Designing a minibinder against Rhodovulum alkyl hydroperoxide reductase C

A tryptophan preceded by a pair of aspartates marked the site studied here, in the C-terminal part of alkyl hydroperoxide reductase C from Rhodovulum. The binder was a miniprotein of 64 residues. All structures and all changes in binding were computed, and none was checked by experiment.

Target sequence: MSIFHPSGPQDGAQIALHLPRSYRMTVPWLPRIGDIFPDFSAPTTKGPLDFHAWAETGWTVLFGQPGAFTPVCTTELASFAAAQGDFAGRGTRLIGLCVNTCTELEDWCTDIGRIFGVSVDFPMIGDRDGMLAEAFGMHHPKDAGPVPIRKTFILDPALHVRMILSYPARIGRNTEETLRILDALQAQDRLDVATPADWVPGADFLVPASFDRARADAVFGDDWTEIRPYLRVVNAQMHDPASRPGNVLRPPTAAD

Starting binder: MKIIRYTFRFQSPEGKEMEYIADFYAPDNIFEAFLEARKESELRNALKLLGSEWRLIEFRREEL

Modelled complex:
């Protein structure tokens, strides 16, 4: 594929980055997409847990919350709890983290069961010192006091960070978006595809940009269509045997 | 999200007719270019099943 790069007056401008002194002095290492997530041991509502041993062999969604008995966190935990079966059906376990004691978290989960009729069957880490929240970037370290960050890590079975979502304290997370991302990541691994913008589960995919024609043919056969050399669409229904709905070939007998 | 139905009607040289129906998921704001790519893909699939001598005589797109 050959794409001409435009050349004009704006292409001559230098890129300059001006970091504040405080930024350079206070930015710690944090887990990034592609890193192996750090091992740790912690108390949880389901007993003490060694994280890598607990998380190996399956996908993990680790989500941090500012604290128990607060409104946004309560709706989030209830929503994740209601969706436990959807995550389990995708080979995925949930684990939450709050700057609370395990006793507080157990009481909170009981109260959520009374309010919403859901059971929180996954562990909640009691990070009472905030040590894990700080290590994982769940607080903004530069402010006069910590600013909570609603951070979610999606980890694959090899414990690689595959997605990081960061929400501000007043914005509740969207469980359906977490499931959508998980579906996209698992499709990427299983089918060697990319997803277009606004992708929904079951919709068509893209041929990855790095694939030349020979590789696209080898992986997708006849199931892909070129809109442009840089924009090639995979027919999800033909390429993914589990896709629904199916196609029908029949004589036309009646409308409907 | 939405479900889109493509209905293709084909005619053989002898005048026989067949209908090929493909239902698929799409985001609500899907671009026309993607819909055309899917149509092209399904046309190829239908002709592989029927034979290259068949001709498309009608195409219909609808949202279910």
């Amino acid at each position: 594929m050959s794409i001409f790069h435009p050349s004009g007056p704006q292409d001559g401008a230098q890129i300059a980055l001006h970091l504040p002194r405080s930024y350079r002095m206070t930015v710690p290492w944090l887990p990034r997409i592609g890193d192996i997530f750090p091992d740790f041991s912690a108390p949880t509502t389901k007993g003490p847990l060694d994280f890598h041993a607990w998380a190996e062999t399956g996908w993990t969604v680790l989500f941090g919350q500012p604290g128990a008995f607060t409104p946004v966190c309560t709706t989030e935990l209830a929503s994740f709890a209601a969706a436990q079966g959807d995550f389990a059906g995708r080979g995925t376990r949930l684990i939450g983290l709050c700057v609370n004691t395990c006793t507080e978290l157990e009481d909170w989960c009981t109260d959520i069961g009374r309010i919403f009729g859901v059971s929180v069957d996954f562990p909640m880490i009691g990070d009472r010192d905030g040590m894990l929240a700080e290590a994982f970037g769940m607080h903004h370290p530069k402010d006069a006091g910590p600013v909570p960050i609603r951070k979610t890590f999606i980890l694959d079975p090899a414990l690689h960070v595959r997605m990081i979502l960061s929400y501000p304290a007043r914005i509740g997370r969207n469980t359906e978006e977490t499931l959508r991302i998980l579906d996209a990541l698992q499709a990427q691994d299983r089918l060697d595809v990319a997803t277009p913008a606004d992708w929904v589960p079951g919709a068509d995919f893209l041929v990855p940009a790095s694939f030349d024609r020979a590789r696209a043919d080898a992986v997708f056969g006849d199931d892909w269509t070129e809109i442009r050399p840089y924009l090639r669409v995979v027919n999800a229904q033909m390429h993914d045997p589990a896709s629904r709905p199916g196609n029908v070939l029949r004589p036309p007998t009646a409308a409907d | 999200m939405k479900i889109i139905r493509y209905t293709f009607r084909f005619q053989s040289p002898e005048g026989k007719e067949m209908e090929y129906i493909a239902d698929f998921y799409a985001p609500d704001n899907i671009f026309e270019a993607f819909l055309e790519a899917r149509k092209e893909s399904e046309l190829r699939n239908a002709l592989k099943l029927l034979g290259s001598e068949w001709r498309l005589i009608e195409f219909r797109r609808e949202e279910l």

Below, residues numbered up to 64 belong to the binder, and higher numbers belong to the target. In the starting model, the binder's second strand paired with the target strand running from N247 to R250. Its first helix lay across I227 and V233 and reached polar residues including D204, D222 and N235. Each trial was built on, and compared with, the best design so far, called the reference.

Trial 1. The affinity prediction for D23A came back flat. D23, on the second strand, had rested against the target's P245 and shared a backbone hydrogen bond with Q237. Alanine kept the proline contact but lost the bond, while binder I21 gained contact with R250. The aspartate was apparently dispensable, and the starting design remained the reference.

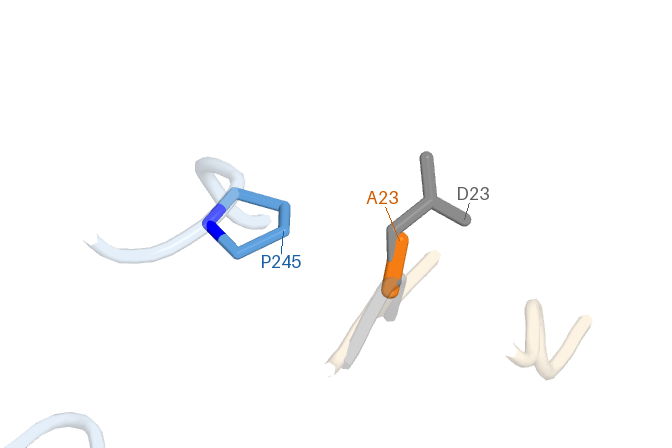
D23A beside target P245, with the old side chain in gray, the new one in orange and target residues in blue. Only one of the repeated predictions is pictured each time, with dashes for its possible hydrogen bonds; the description keeps to bonds found in a majority of the models.

Trial 2. The binder bearing F34L, E42H, R44K and N45D was predicted to underperform the reference. All four substitutions lay in the first helix. F34 had sat against P196 and V233, whereas the smaller leucine only grazed I227 and V233. H42 exchanged hydrogen bonds to N235 and N247 for contact with M238, which position 45 continued to touch. R44 had hydrogen-bonded to T225 and the backbone of D222 and W224, but lysine, lacking the branched guanidinium group, kept none of these bonds. Any of the losses could have contributed, and the set was dropped.

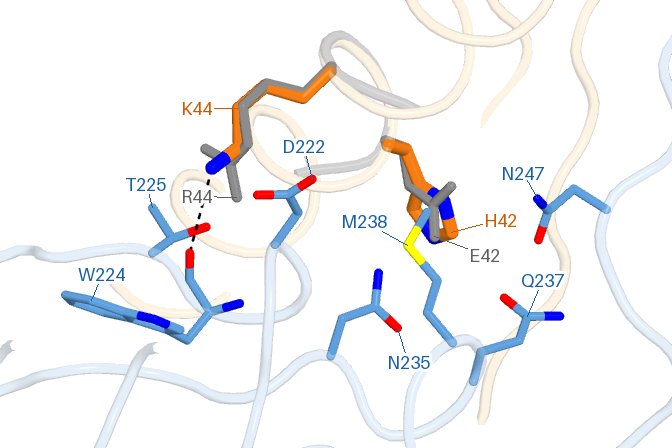
R44K and E42H among target D222, W224, T225, N235, M238 and N247.

Trial 3. For the variant with E19L and N45H, the predicted affinity improved. On the second strand, L19 gave up the glutamate's salt bridge to R250 but kept the backbone hydrogen bond to it, and lay against P252 and D256. H45 touched M238, as the asparagine had. Leucine suits both a strand and a proline neighbour, and an exposed salt bridge is often worth little, but neither substitution was tested alone. Both entered the new reference.

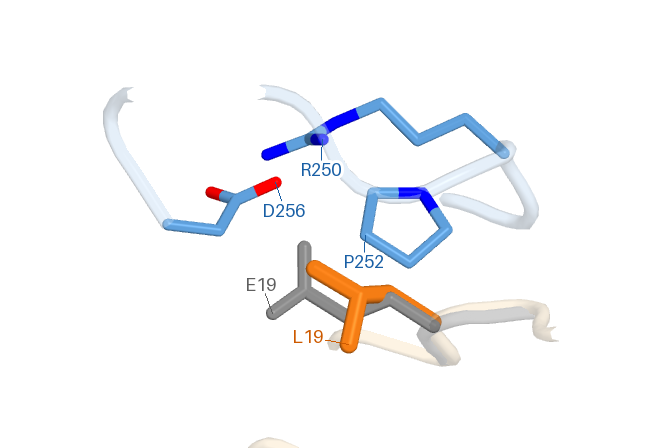
E19L with target R250, P252 and D256.

Trial 4. Y25L with H45L likely disfavored complex formation. Y25, on the second strand, had reached both G202 and P245, and leucine reached only G202. L45 still met M238, though it offered no polar group. Losing the ring against the proline was one plausible cause, and losing the histidine was another. Neither substitution was kept.

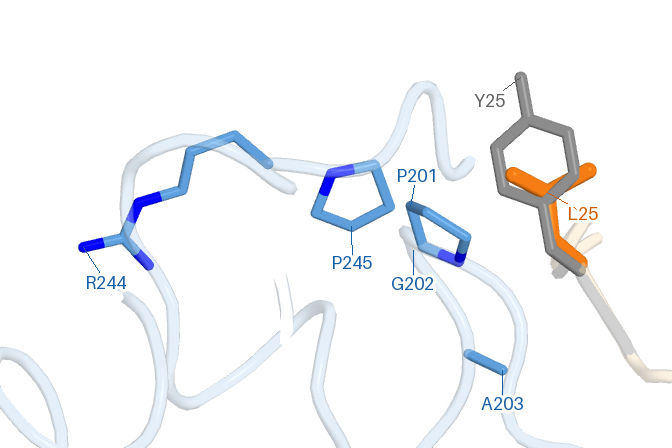
Y25L near target G202, R244 and P245.

Trial 5. Together, M1P, F8L, K16E and L49Q were predicted to favor binding to the target. P1 touched V200 as methionine had, and Q49 in the helix stayed against L249. Positions 8 and 16, on the first and second strands, had no lasting contact with the target before or after. The contacts therefore did not explain the gain. All four substitutions were carried forward.

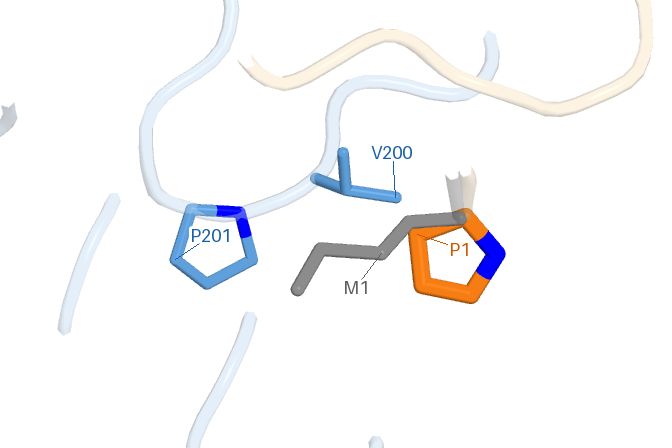
M1P beside target V200 and P201.

Trial 6. E40K left the affinity prediction about level. Glutamate and lysine both leaned on T225 from the helix, presumably through the hydrocarbon stem they have in common. The charge at the tip seemed to matter little, and the reference kept E40.

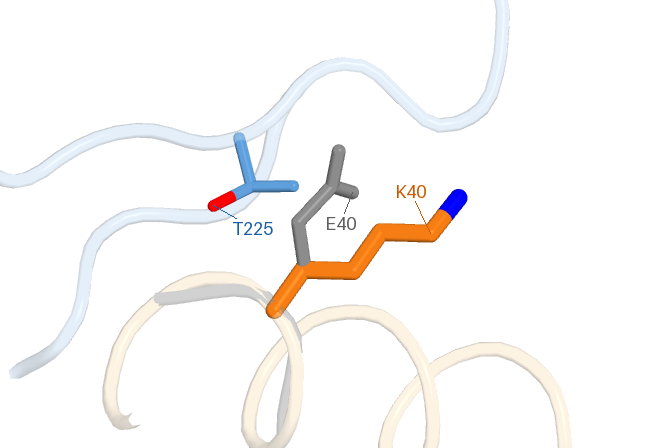
E40K next to target T225.

Trial 7. The binder bearing F34L, E42D, L43H and Q49L fell far behind the reference in the prediction. It could not be placed reliably on the target, so its new contacts were unknown. In the reference, F34 covered the hydrophobic I227, L231 and V233, and E42 bonded to N235 and N247. L43 made no regular target contact, so histidine there may have disturbed the binder's own fold. Q49L merely restored an earlier residue beside L249. F34L had now appeared in two losing sets, but never alone. The variant was discarded.

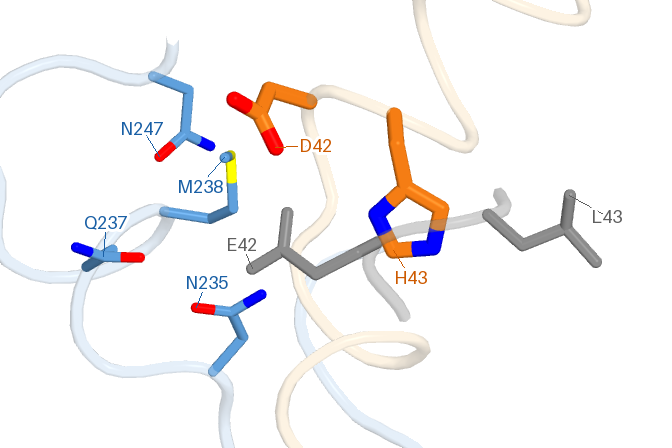
E42D and L43H, with the variant overlaid on the earlier design's pose, near target N235, Q237, M238 and N247.

Trial 8. For the variant with L19Y, A33Y, R44H and Q49E, the predicted affinity declined sharply. Y19 kept the strand pairing and added side-chain contact with R250, and E49 stayed on L249. Y33 pressed on I227, which alanine had only brushed, while binder F34 shifted from I227 and L231 toward P196 and L206. Binder R9 also lost P252. H44 bonded to D222 but no longer to W224 or T225. Crowding at position 33 and the loss of arginine's reach were both plausible causes, and nothing was retained.

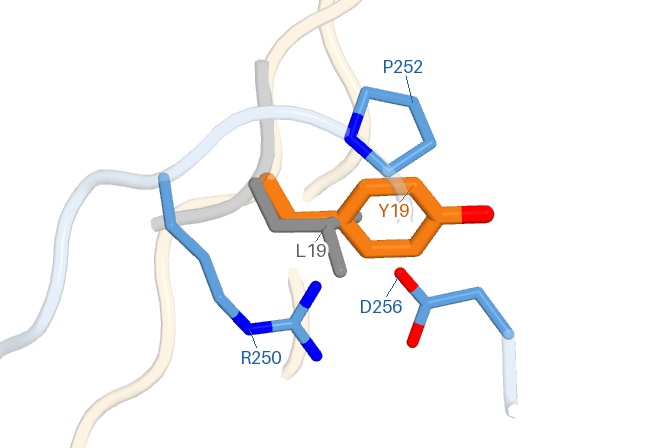
L19Y with target R250, P252 and D256.

Trial 9. F34W with L50F likely hindered complex formation. Tryptophan kept L231 and V233 and reached P196 and L206, but let go of I227. F50, in the helix, met L249 as leucine had. Elsewhere, binder M18 lost L249 and A37 lost V233, which suggested that the larger rings displaced their neighbours. The reference stood.

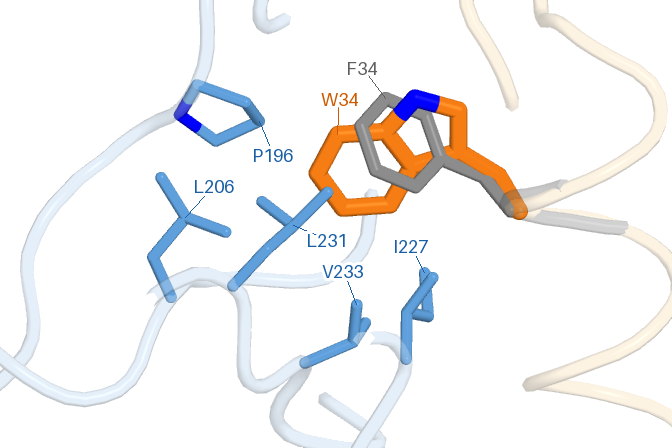
F34W among target P196, L206, I227, L231 and V233.

Trial 10. Within the binding helix, A33I, R38L, H45M and L50Q were predicted to disfavor binding strongly. The modelling found no trustworthy arrangement for this complex. In the reference, R38 formed a salt bridge with D204 and a hydrogen bond with Q237, and H45 by now bonded to D223. Leucine and methionine could not supply those interactions. The set also added bulk beside I227 and made the contact with L249 more polar. The damage could not be assigned to one substitution, and all were dropped.

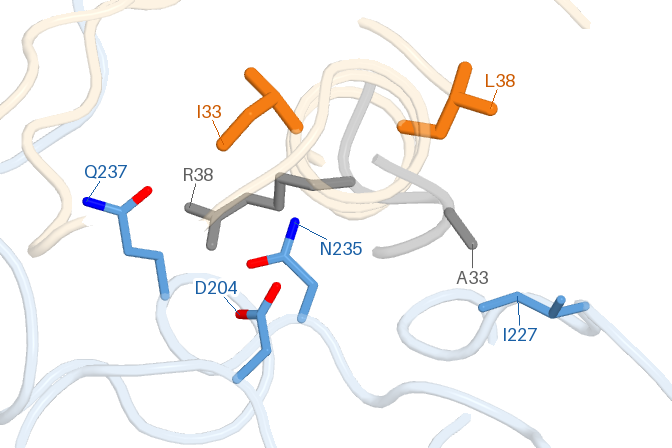
R38L and A33I, with the variant overlaid on the earlier design's pose, near target D204, I227, N235 and Q237.

Trial 11. The affinity prediction for M18E, I21Q, N29E and K48L went down. E18 lost methionine's contacts with L249, R250 and P251, and Q21 lost the backbone pairing with V248. In the loop, E29 no longer bonded to D198, an acid it would tend to repel. L48 touched D222 but could not replace lysine's salt bridge. Since a backbone bond does not need a particular side chain, its loss suggested that the strand had shifted. The set was not adopted.

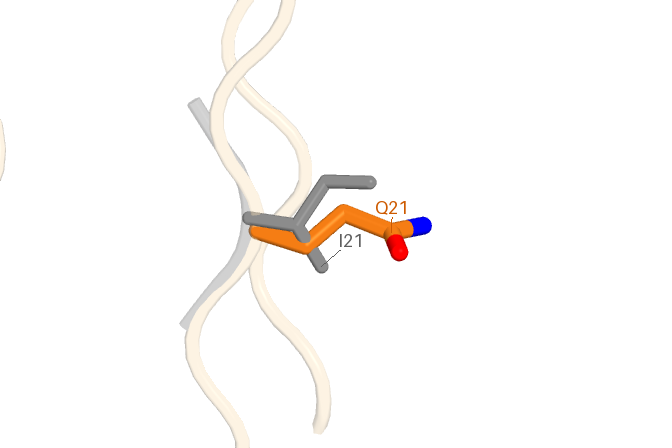
I21Q, with the old binder overlaid on the new pose and no target residue near enough to draw.

Trial 12. The binder bearing A26E and F34W was predicted to perform far below the reference. A26, on the second strand, had lightly touched V200 and A203, and glutamate grazed only V200. W34 met P196 and L231 but left I227 and V233, and binder N29 lost its hold on D198. Tryptophan had again come with a rearranged hydrophobic contact, and a new acid near the acidic loop around D198 may have added to the cost. Both were rejected.

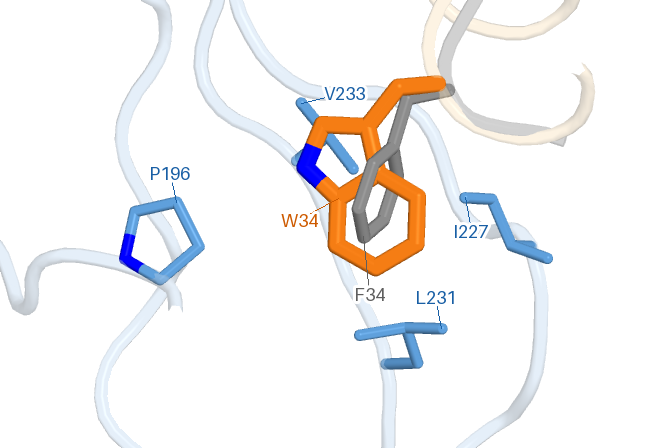
F34W with target P196, I227, L231 and V233.

Trial 13. For the variant with R38Y and H45R, the predicted affinity dropped steeply. Y38 lay against D204 without the salt bridge or the hydrogen bond to Q237. R45 left D223 and M238 and only skimmed Q237 and N247. Binder D23 traded its bond with Q237 for contact with P245, and N29 loosened from D198. Placing an arginine elsewhere on the helix evidently did not make up for these losses, and the reference was unchanged.

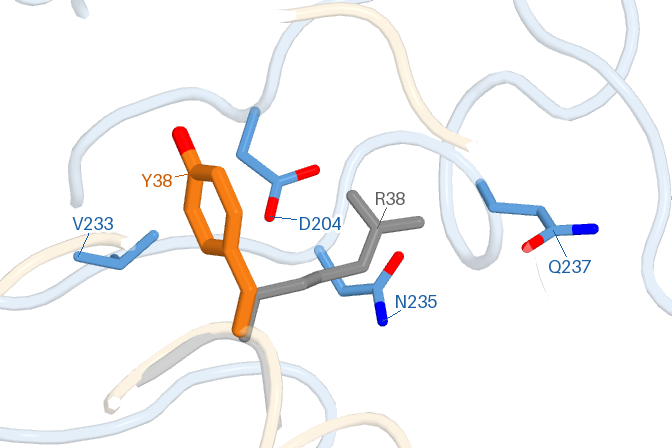
R38Y near target D204, V233, N235 and Q237.

Trial 14. R55E likely left complex formation unaffected. Position 55, on the third strand, had no persistent contact with the target as either residue, which fitted its tolerance of a charge reversal. R55 was retained.

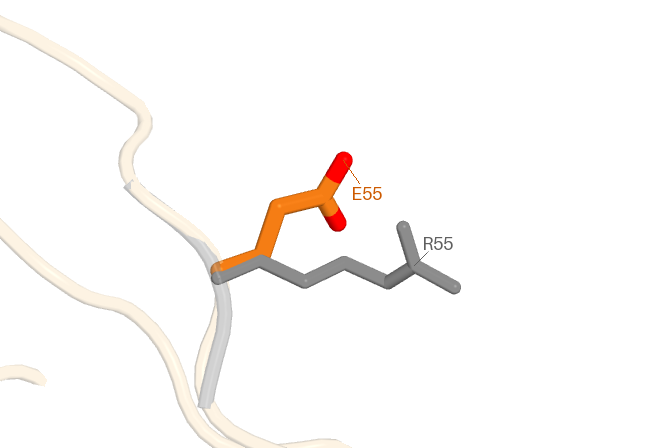
R55E, with no target residue close enough to be shown.

Trial 15. At the interface, R38Y with Q49M was predicted to disfavor binding. Tyrosine again touched D204 but lost the salt bridge and the contacts with N235 and Q237, and binder N29 again loosened from D198. M49 lay on L249 much as glutamine had. Every variant lacking R38 had fared worse, which pointed to the arginine, although it was never replaced alone. The pair was dropped.

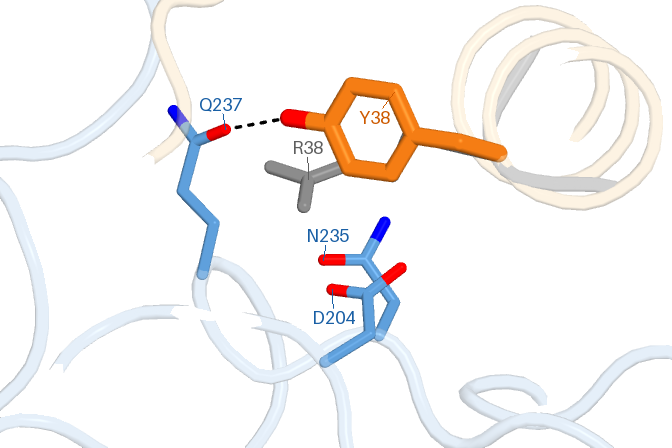
R38Y with target D204, N235 and Q237.

Trial 16. The affinity prediction for I21V, R44N, K48N and L50M came back lower. V21 preserved the backbone pairing with V248, and M50 stayed on L249. The short, neutral asparagines at 44 and 48, however, lost their hold on the target, including D222. Removing two long, positive side chains from this acidic loop was the likeliest explanation. None of the four was kept.

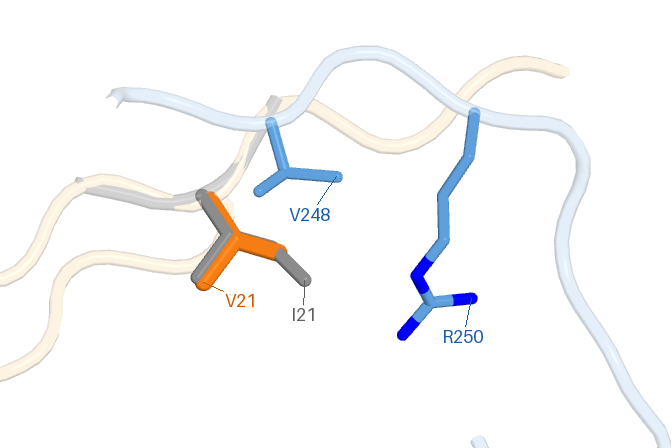
I21V beside target V248 and R250.

Trial 17. The binder bearing R44E alone was predicted to underperform the reference. Glutamate lost the hydrogen bonds to T225 and the backbone of D222 and W224, and brought its negative charge close to D222. This isolated a preference suggested by the sets containing lysine, histidine and asparagine: the site appeared to suit a long, positive side chain able to donate several hydrogen bonds. R44 stayed.

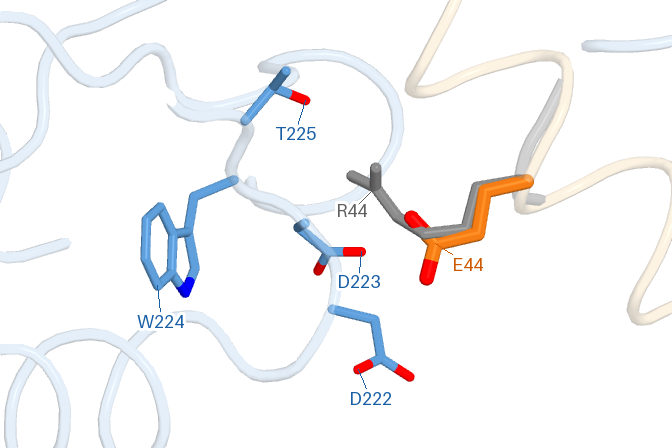
R44E facing target D222, D223, W224 and T225.

Trial 18. For the E42N variant, the predicted affinity improved. E42 had hydrogen-bonded to N235 and N247, whereas asparagine only brushed N235, so direct contacts did not explain the gain. Removing a negative charge facing an acid-rich site may have helped, although the also neutral histidine had belonged to a losing set in trial 2. E42N was carried forward.

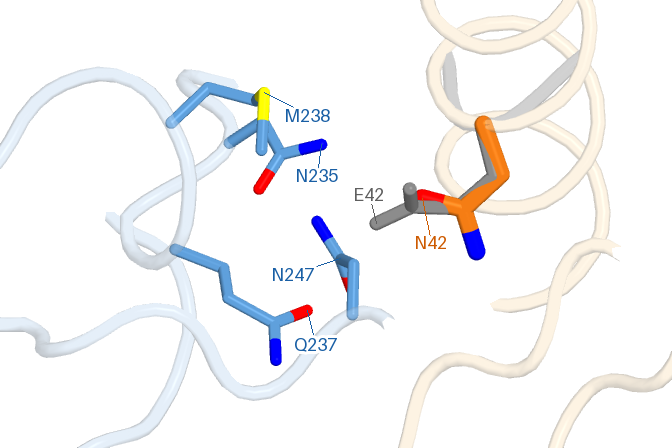
E42N near target N235, Q237, M238 and N247.

The design from trial 18 was the best overall. It carried M1P, F8L, K16E, E19L, E42N, N45H and L49Q, had a confidently modelled interface, and was predicted to bind far better than the starting design.

Final binder: PKIIRYTLRFQSPEGEEMLYIADFYAPDNIFEAFLEARKESNLRHALKQLGSEWRLIEFRREEL

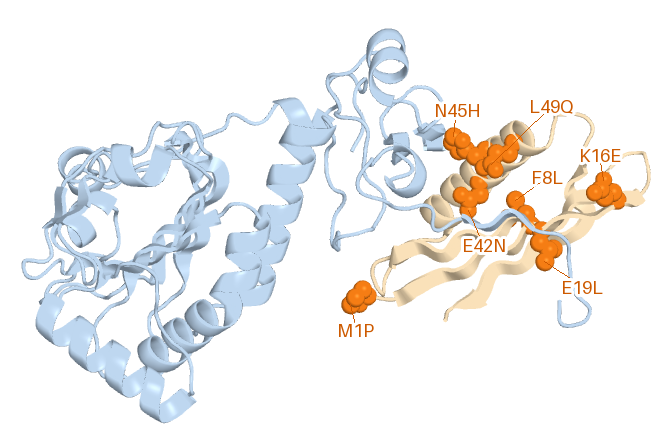
The final complex, with the target in pale blue, the binder in pale orange and the side chains that differ from the start as orange spheres.

Taken together, the predictions favored a binder that paired its backbone with target V248 and R250 through positions 21 and 19, with hydrophobic side chains at 18, 19 and 50 along L249 to P252. On the helix, they favored arginine at 44 for the D222 to T225 segment, arginine at 38 for D204 and Q237, and phenylalanine at 34 over I227, L231 and V233, with a small residue at 33. K48 facing D222, H45 between D223 and M238, Y25 beside G202 and N29 at D198 also belonged to the favored pattern. Only the preferences for arginine over glutamate at 44 and asparagine over glutamate at 42 were isolated, and the rest came from grouped substitutions. Positions 23, 40 and 55 tolerated the changes tried. The predictions argued against acids close to the target's aspartates, against giving up either helix arginine, and against making position 34 smaller or larger.